# Single-residue edits to a minibinder against a phage protein

The target was a phage protein, or possibly one domain of it. Its binding site was an extended, mostly helical surface, with aliphatic and aromatic side chains interspersed with charged and polar ones.

Target sequence: MDVLQQTEHFFMNVLPVATPIVVAWLGYKMPKKTKEETDKIVSELTDVKKQIEDVQTTAKDSNSKIDEVQEKLKVHDEAHLNTMKLRLDRDMRRAIRRGFTSKDEFSLVESLHKSYKALGGNGYIDRLFNDFGKLEIKEDILVDD

The binder was a three-helix miniprotein of 69 residues.

Starting binder sequence: SEFLDRLIKEIEDMVKSEKDPKDRAADIALLNWIKSLKDILDAKSSKAVQSAAQAADRNLQNLISAANS

Predicted structure:
């Protein structure tokens, strides 16, 4: 439940009651005010109520957009995890079968593995990375790729 | 708004001149409630709107309590 919605409901239901109280209190404290001046205060408080409704609607819409963005980010994170898993699995298995890696390849795999873990990647890729990390580093393996 | 700014100033003057502690407390409660309406209108974020609306609720309860005393 949205706390802003609970506050909006309470405030909107109470503001019509608050208006007569404010007017009565001002009439008590400022007896010089005319009926015309009192009617104007009521009218302007009604305008303020409308402005507040617009602000609360905008805030509610902003919260909905935030929820939408968060859901899209979740889907993007899952897609990135799957892509990183495929790339890491293939690249590390290829290097392990080859028996060595390069400084450039190691750096790229290490960087991608860190991103994979940061997004919550699983332990299978971690174990494969441990095996990949044991490989001898040789130069010029990327010349033919 | 310009209206709320003028009203706040009038109520501030009323608080300043009021000698009765109960009436002064009620004037302050009214002032705080009006200020919270202004804070809602001036809010730049959903969090600021939420905070100002919660303050408006508390300030209205204080005003009702002061008016009943």
């Amino acid at each position: 439940m949205d706390v802003l919605q609970q506050t909006e409901h309470f405030f909107m239901n109470v503001l019509p009651v608050a208006t007569p109280i404010v007017v009565a209190w001002l009439g008590y404290k400022m007896p010089k005010k005319t009926k015309e001046e009192t009617d104007k205060i009521v009218s302007e408080l009604t305008d303020v109520k409308k402005q507040i409704e617009d602000v609360q609607t905008t805030a509610k819409d902003s919260n909905s957009k935030i929820d939408e963005v968060q859901e899209k980010l979740k889907v993007h994170d899952e897609a990135h995890l799957n892509t990183m898993k495929l790339r890491l699995d293939r690249d590390m298995r290829r290097a392990i079968r080859r028996g060595f890696t390069s400084k450039d390849e190691f750096s790229l795999v290490e960087s991608l593995h860190k991103s994979y873990k940061a997004l919550g990647g699983n332990g299978y890729i971690d174990r494969l990375f441990n095996d990949f990390g044991k490989l001898e580093i040789k130069e010029d393996i990327l010349v033919d790729d | 708004s310009e209206f709320l700014d003028r009203l706040i100033k009038e109520i501030e003057d009323m608080v300043k001149s009021e000698k009765d502690p109960k009436d002064r407390a009620a004037d302050i409660a009214l002032l705080n409630w009006i200020k919270s309406l202004k804070d809602i209108l001036d809010a730049k974020s959903s969090k600021a709107v939420q905070s100002a609306a919660q303050a408006a609720d508390r300030n209205l309860q204080n005003l009702i309590s002061a008016a009943n005393s």

All structures and outcomes described here were computational predictions, and none was measured in a laboratory. Each variant carried one edit and was compared with the parent sequence, meaning the best design at that point.

## Glu18 to Asp

Binder Glu18, in the loop after the first helix, formed a salt bridge with target Lys29. Applied to the parent sequence, the edit to Asp was predicted to be binding-neutral. Aspartate kept the charge but, being shorter, only grazed the lysine, which suggested that this salt bridge contributed little. The edit was not kept.

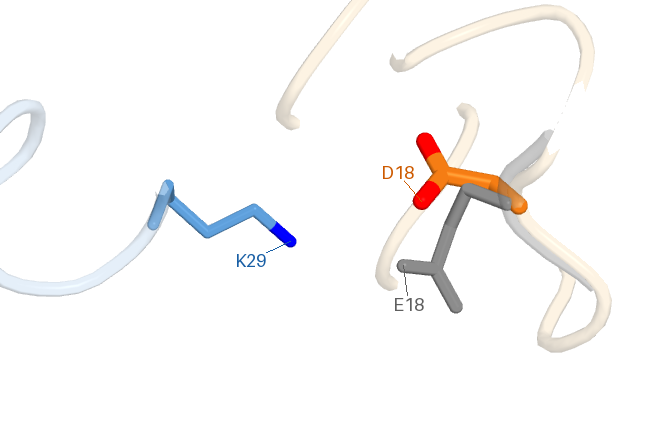
Binder Glu18 to Asp, with the old side chain in gray, the new one in orange and target Lys29 in blue. Only one of the repeated predictions is pictured each time, with dashes for its possible hydrogen bonds; the text goes by what most predictions agree on, which may be fewer bonds.

## Leu41 to Lys

Leu41, in the binder's second helix, rested against target Gln51 and Ile52. With Lys there, the modelled complex was likely no tighter or looser than before. The lysine formed a salt bridge with target Glu44, lay against target Val48 and Gln51, and made a backbone hydrogen bond to the latter. The binder also shifted, and its Leu37 left target Ile52, so gains and losses may have cancelled. Leu41 was retained.

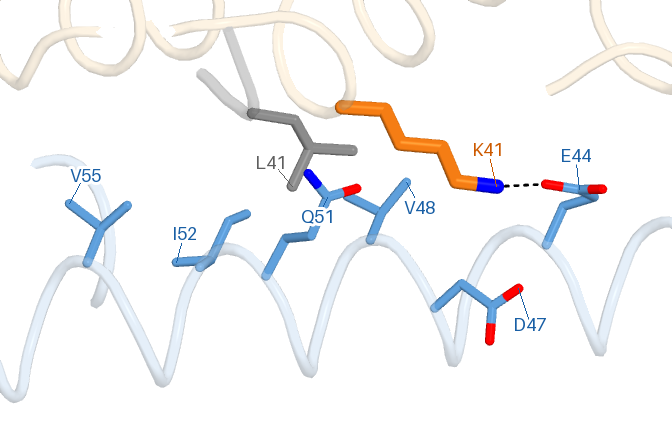
Binder Leu41 to Lys, with target residues including Glu44, Val48, Gln51 and Ile52.

## Leu41 to Tyr

The same binder leucine, beside target Gln51 and Ile52, was changed to Tyr. In the prediction, this form performed on a par with the parent sequence. The ring touched only target Gln51, and the binder shifted so that its Leu37 met target Phe10. The position appeared to accept a larger side chain without profiting from it, and the edit was dropped.

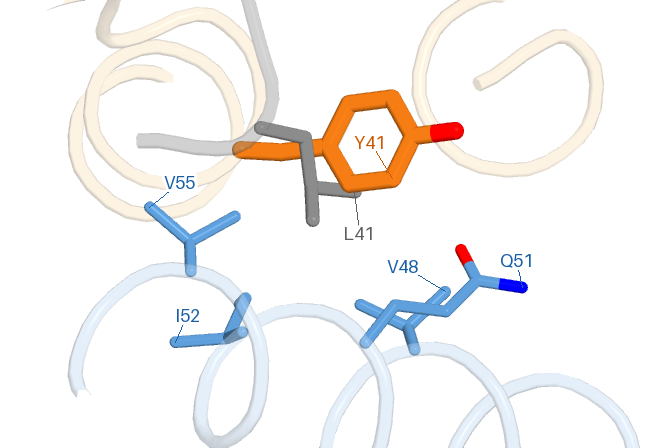
Binder Leu41 to Tyr, with target Val48, Gln51, Ile52 and Val55.

## Ala56 to Thr

Ala56, in the binder's third helix, sat against target Phe11. Replacing it with Thr had no clear effect on predicted binding. The threonine contacted the neighboring target Phe10 instead, so a modest increase in size seemed to fit beside these rings. Alanine stayed in place.

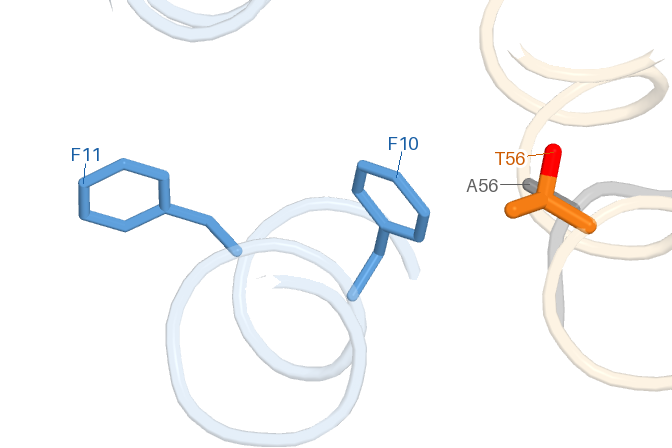
Binder Ala56 to Thr, beside target Phe10 and Phe11.

## Phe3 to His

Phe3, in the binder's first helix, lay against target Glu44 and Leu45. The complex bearing His was expected to be about as tight as that of the parent sequence. The smaller, more polar ring kept only the glutamate contact. The binder shifted, bringing its Arg6 near the like-charged target Lys40, while its Leu37 gained target Phe10 and Val48. These and other rearrangements may have offset one another, and the edit was not adopted.

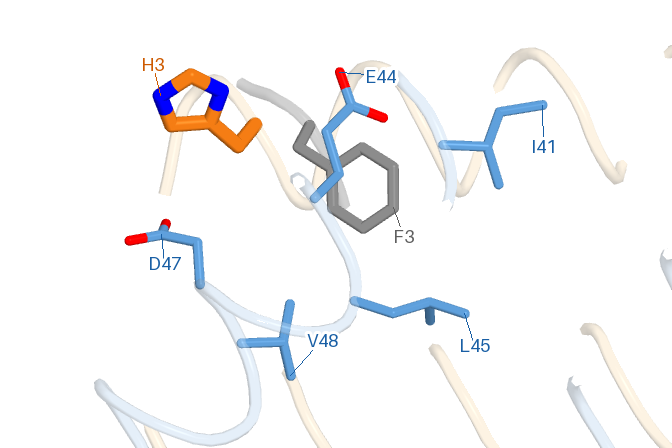
Binder Phe3 to His, with target residues including Glu44, Leu45 and Val48.

## Leu63 to Phe

Leu63, in the binder's third helix, had no consistent contact with the target. The Phe form was predicted to perform better than the parent sequence. Its ring reached target Ile21, Val22 and Trp25, probably covering a hydrophobic patch that leucine could not span. This apparently outweighed the loss of binder Leu30's contact with target Trp25 and of binder Ser46's hydrogen bonds to target Ala59 and Asn63. The edit was carried forward.

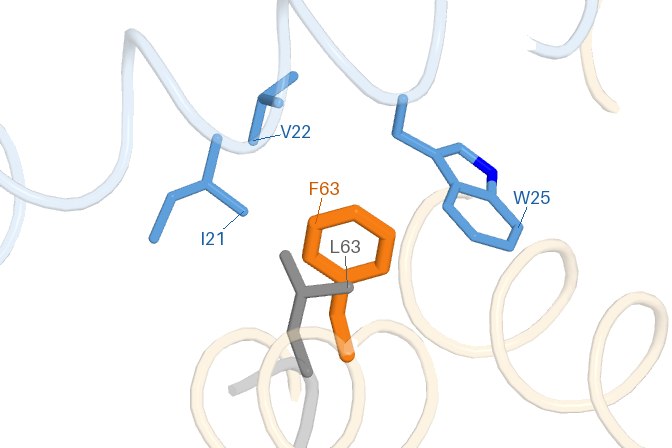
Binder Leu63 to Phe, with target Ile21, Val22 and Trp25.

## Asp23 to Glu

In the new parent sequence, Asp23 of the second helix touched target Trp25, hydrogen-bonded to target Tyr28 and formed a salt bridge with target Lys29. Lengthening it to Glu was computed to be binding-neutral. Glutamate preserved the hydrogen bond and salt bridge while leaning on the tyrosine instead of the tryptophan. Either acid therefore seemed adequate, and Asp23 remained.

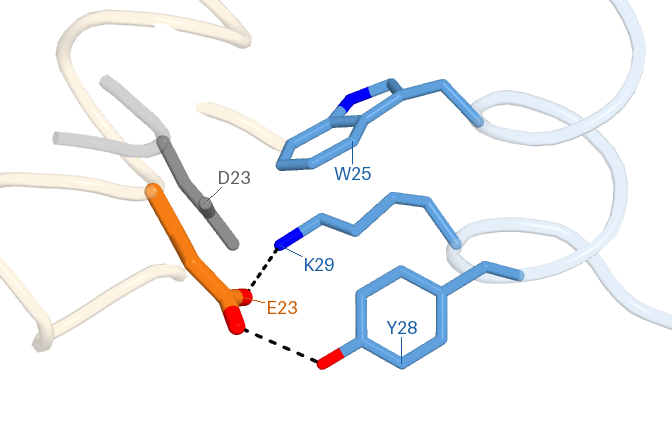
Binder Asp23 to Glu, with target Trp25, Tyr28 and Lys29.

## Ile40 to Leu

Ile40, in the binder's second helix, contacted target Ile52. The predicted complex with Leu was likely no different in strength from that of the parent sequence. Leucine met the same partner, while binder Ser46 and Val49 regained target Asn63 and Ala59, respectively. Hydrophobic character seemed to matter more here than branching, and the edit was set aside.

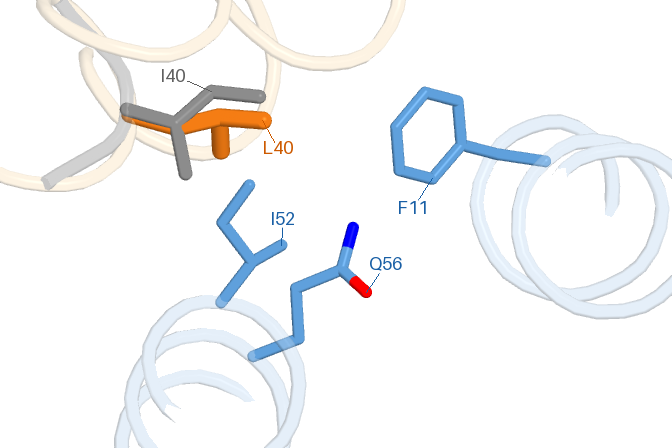
Binder Ile40 to Leu, with target Phe11, Ile52 and Gln56.

## Gln54 to Val

Gln54, in the binder's third helix, made only glancing contact with target Val3 and Gln6. The Val form was predicted to perform far better than the parent sequence. Valine settled against both residues, suggesting that a compact nonpolar group suited this end of the target helix better than a flexible amide.

Elsewhere, binder Ile40 gained target Phe10, binder Val49 gained target Phe11, and binder Ser46 hydrogen-bonded to target Asn63, although binder Trp33 lost target Leu15. Closer seating of the surrounding region may thus have contributed. Val54 joined Phe63 in the parent sequence.

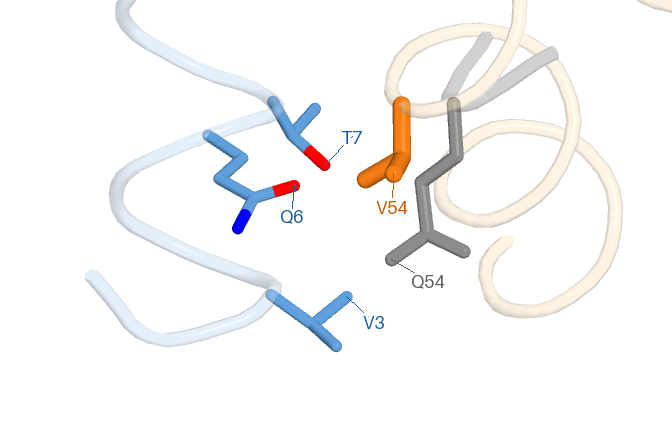
Binder Gln54 to Val, with target Val3, Gln6 and Thr7.

## Ala56 to Leu

Binder Ala56 now rested against target Phe10. Applied to the parent sequence, the edit to Leu was predicted to strongly disfavor binding. Leucine still touched that ring, but binder Ile40, Val49 and Asp23 lost their respective contacts with target Phe10, Phe11 and Trp25. Threonine had been tolerated in an earlier background, so the larger leucine may have exceeded the available room and propped the surfaces apart. The edit was rejected.

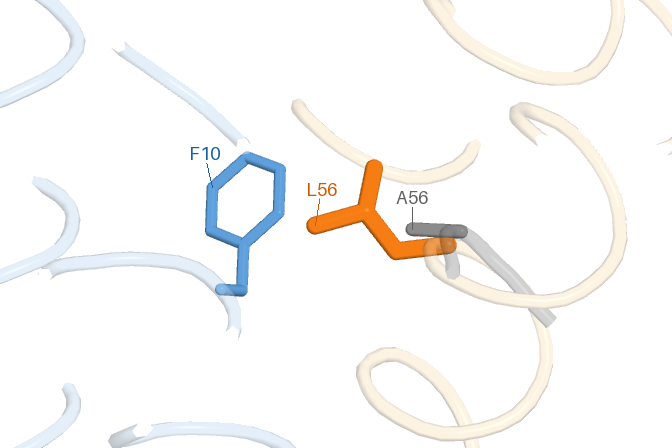
Binder Ala56 to Leu, beside target Phe10.

## Glu10 to Val

Glu10, in the binder's first helix, formed a salt bridge with target Lys33. With Val in its place, the modelled complex was likely as tight as before. Valine gave up the charge pair and met target Met30, so a nonpolar contact may have compensated for an electrostatic one. The parent sequence was unchanged.

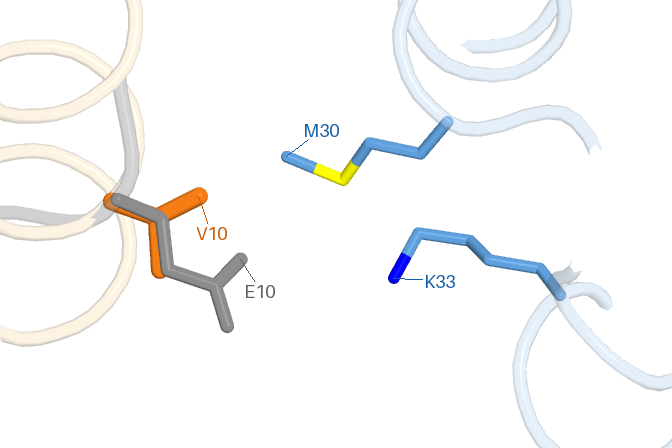
Binder Glu10 to Val, with target Met30 and Lys33.

## Leu41 to Pro

Binder Leu41, still against target Gln51 and Ile52, was changed to Pro. This form performed far worse than the parent sequence in the prediction. Proline kept only the glutamine contact, binder Phe3 lost target Leu45 and Val48, and binder Ile40 lost target Phe10.

Lysine and tyrosine had also given up target Ile52 without penalty, so that loss was an unlikely cause. More plausibly, proline, which lacks a backbone amide hydrogen, disturbed the second helix and the packing around it. The edit was discarded.

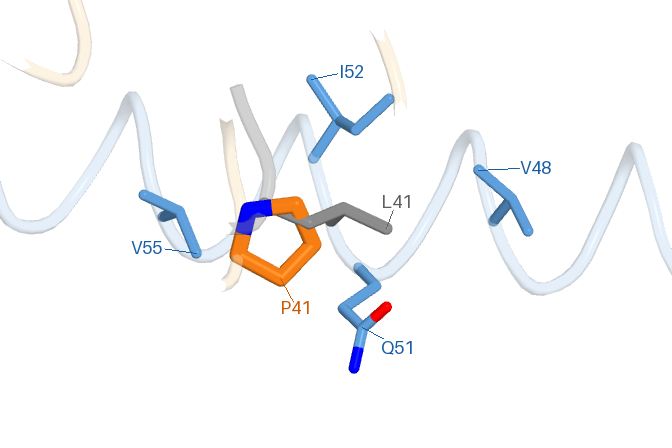
Binder Leu41 to Pro, with target Val48, Gln51, Ile52 and Val55.

## Ala26 to Leu

Ala26, in the binder's second helix, lay against target Trp25. The edit to Leu was computed to disfavor binding by a wide margin. Leucine still contacted the tryptophan, as binder Leu30 now did, but binder Asp23 lost both that ring and its hydrogen bond to target Tyr28. Farther away, binder Asp57 lost its hydrogen bond to the backbone of target Phe10. The added bulk probably prevented the close approach that alanine allowed, and Ala26 was retained.

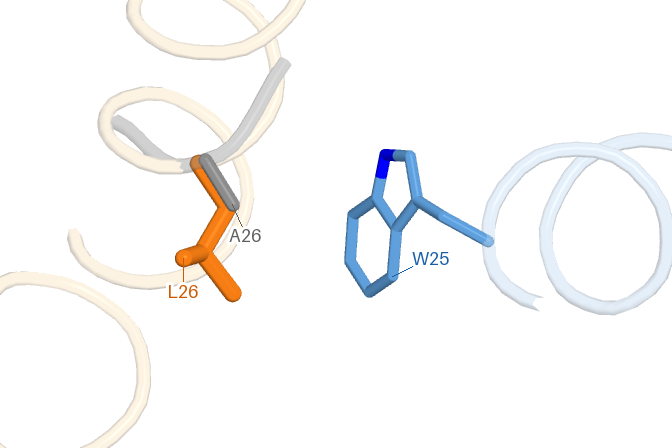
Binder Ala26 to Leu, beside target Trp25.

## Trp33 to Tyr

Trp33, in the binder's second helix, contacted target Ala18 and Val22. The predicted complex bearing Tyr was likely tighter than that of the parent sequence. Tyrosine touched the same residues, so the contacts did not explain the gain, although its smaller ring may have fitted more easily. The edit was carried forward with Val54 and Phe63.

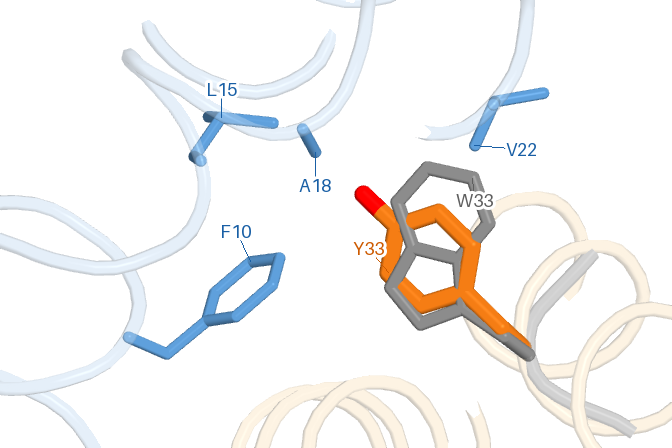
Binder Trp33 to Tyr, with target Phe10, Leu15, Ala18 and Val22.

## Asp57 to Tyr

Asp57, in the binder's third helix, lay against target Phe10 and hydrogen-bonded to that residue's backbone and to target His9. The Tyr form was predicted to perform about as well as the parent sequence. It kept the bond to the histidine and spread across target His9, Phe10 and Val14. However, the backbone bond disappeared and binder Leu60 lost target Val14, which suggested an even trade. The edit was not kept.

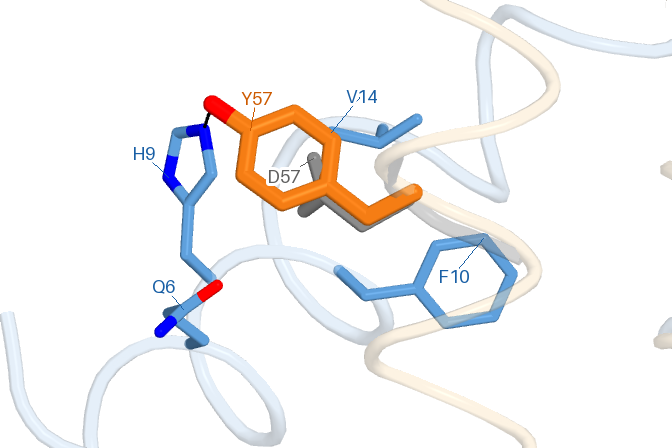
Binder Asp57 to Tyr, with target Gln6, His9, Phe10 and Val14.

## Leu30 to His

Leu30, in the binder's second helix, touched target Val22. Changing it to His was binding-neutral in the prediction. Histidine contacted target Val22, Trp25 and Leu26, but binder Asp23 lost the tryptophan and binder Glu10 lost its salt bridge to target Lys33. Those losses, or the cost of placing a polar ring on a nonpolar surface, may have balanced the wider coverage. Leu30 stayed.

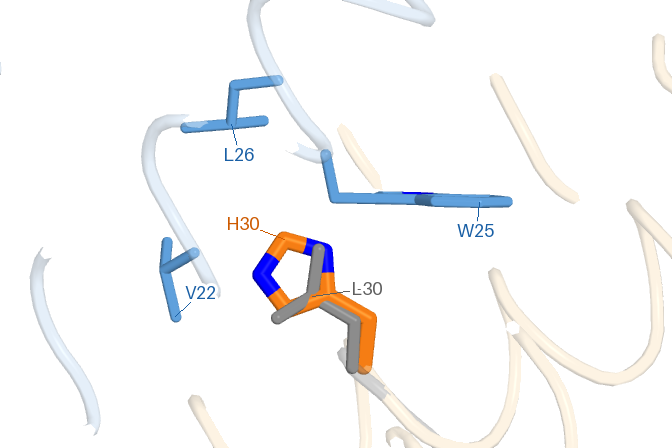
Binder Leu30 to His, with target Val22, Trp25 and Leu26.

## Leu41 to Met

Binder Leu41, in contact with target Gln51 and Ile52, was replaced with Met. The modelled complex was likely no different in strength from that of the parent sequence. Methionine kept both partners and added target Val48, while binder Ile40 and Val49 lost target Val55. As with lysine and tyrosine, a helix-compatible side chain seemed to redistribute contacts without net benefit. The edit was not adopted.

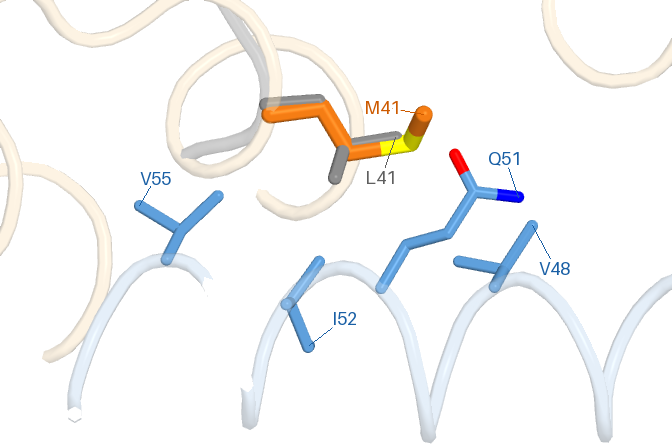
Binder Leu41 to Met, with target Val48, Gln51, Ile52 and Val55.

## Final design

The best design combined Leu63 to Phe, Gln54 to Val and Trp33 to Tyr. It was predicted to bind far better than the starting sequence, and its interface was modelled with confidence.

Final binder sequence: SEFLDRLIKEIEDMVKSEKDPKDRAADIALLNYIKSLKDILDAKSSKAVQSAAVAADRNLQNFISAANS

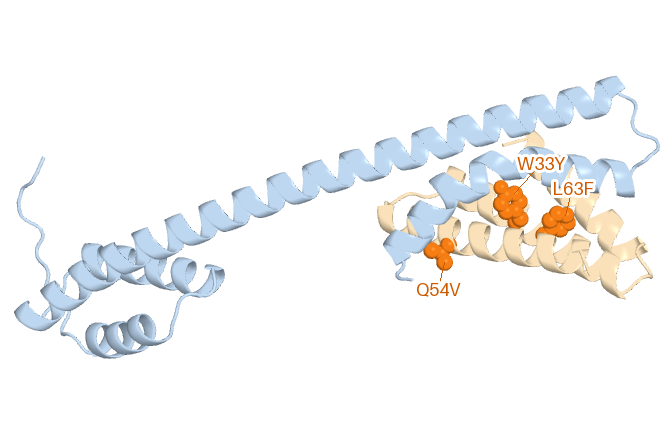
The whole final complex, with the target in pale blue, the binder in pale orange and the side chains that differ from the start as orange spheres.

## What the predictions favored

The predictions favored close nonpolar packing along the binder's second and third helices. They preferred a compact Val at binder position 54 beside target Gln6, Phe at 63 against target Ile21 and Trp25, and Tyr over Trp at 33 against target Ala18 and Val22. Binder Leu37, Ile40, Val49 and Ala53 covered the patch formed by target Phe10, Phe11, Ile52 and Val55. Of those binder positions, only 40 was varied, and Leu served equally well.

Acidic binder residues lined the surface around target Trp25, Tyr28, Lys29 and Lys33, with either Asp or Glu suiting position 23. The salt bridges from binder positions 10 and 18 appeared individually dispensable, and broader contact at 30, 41 or 57 brought no predicted gain.

The changes to avoid were leucine-sized bulk at binder positions 26 and 56, where alanine faced target Trp25 and Phe10, and proline at the otherwise tolerant position 41. Overall, the predictions favored unbroken helices, small side chains where the target's aromatic rings lay close, and well-fitted hydrophobic groups where contact had been weak or absent.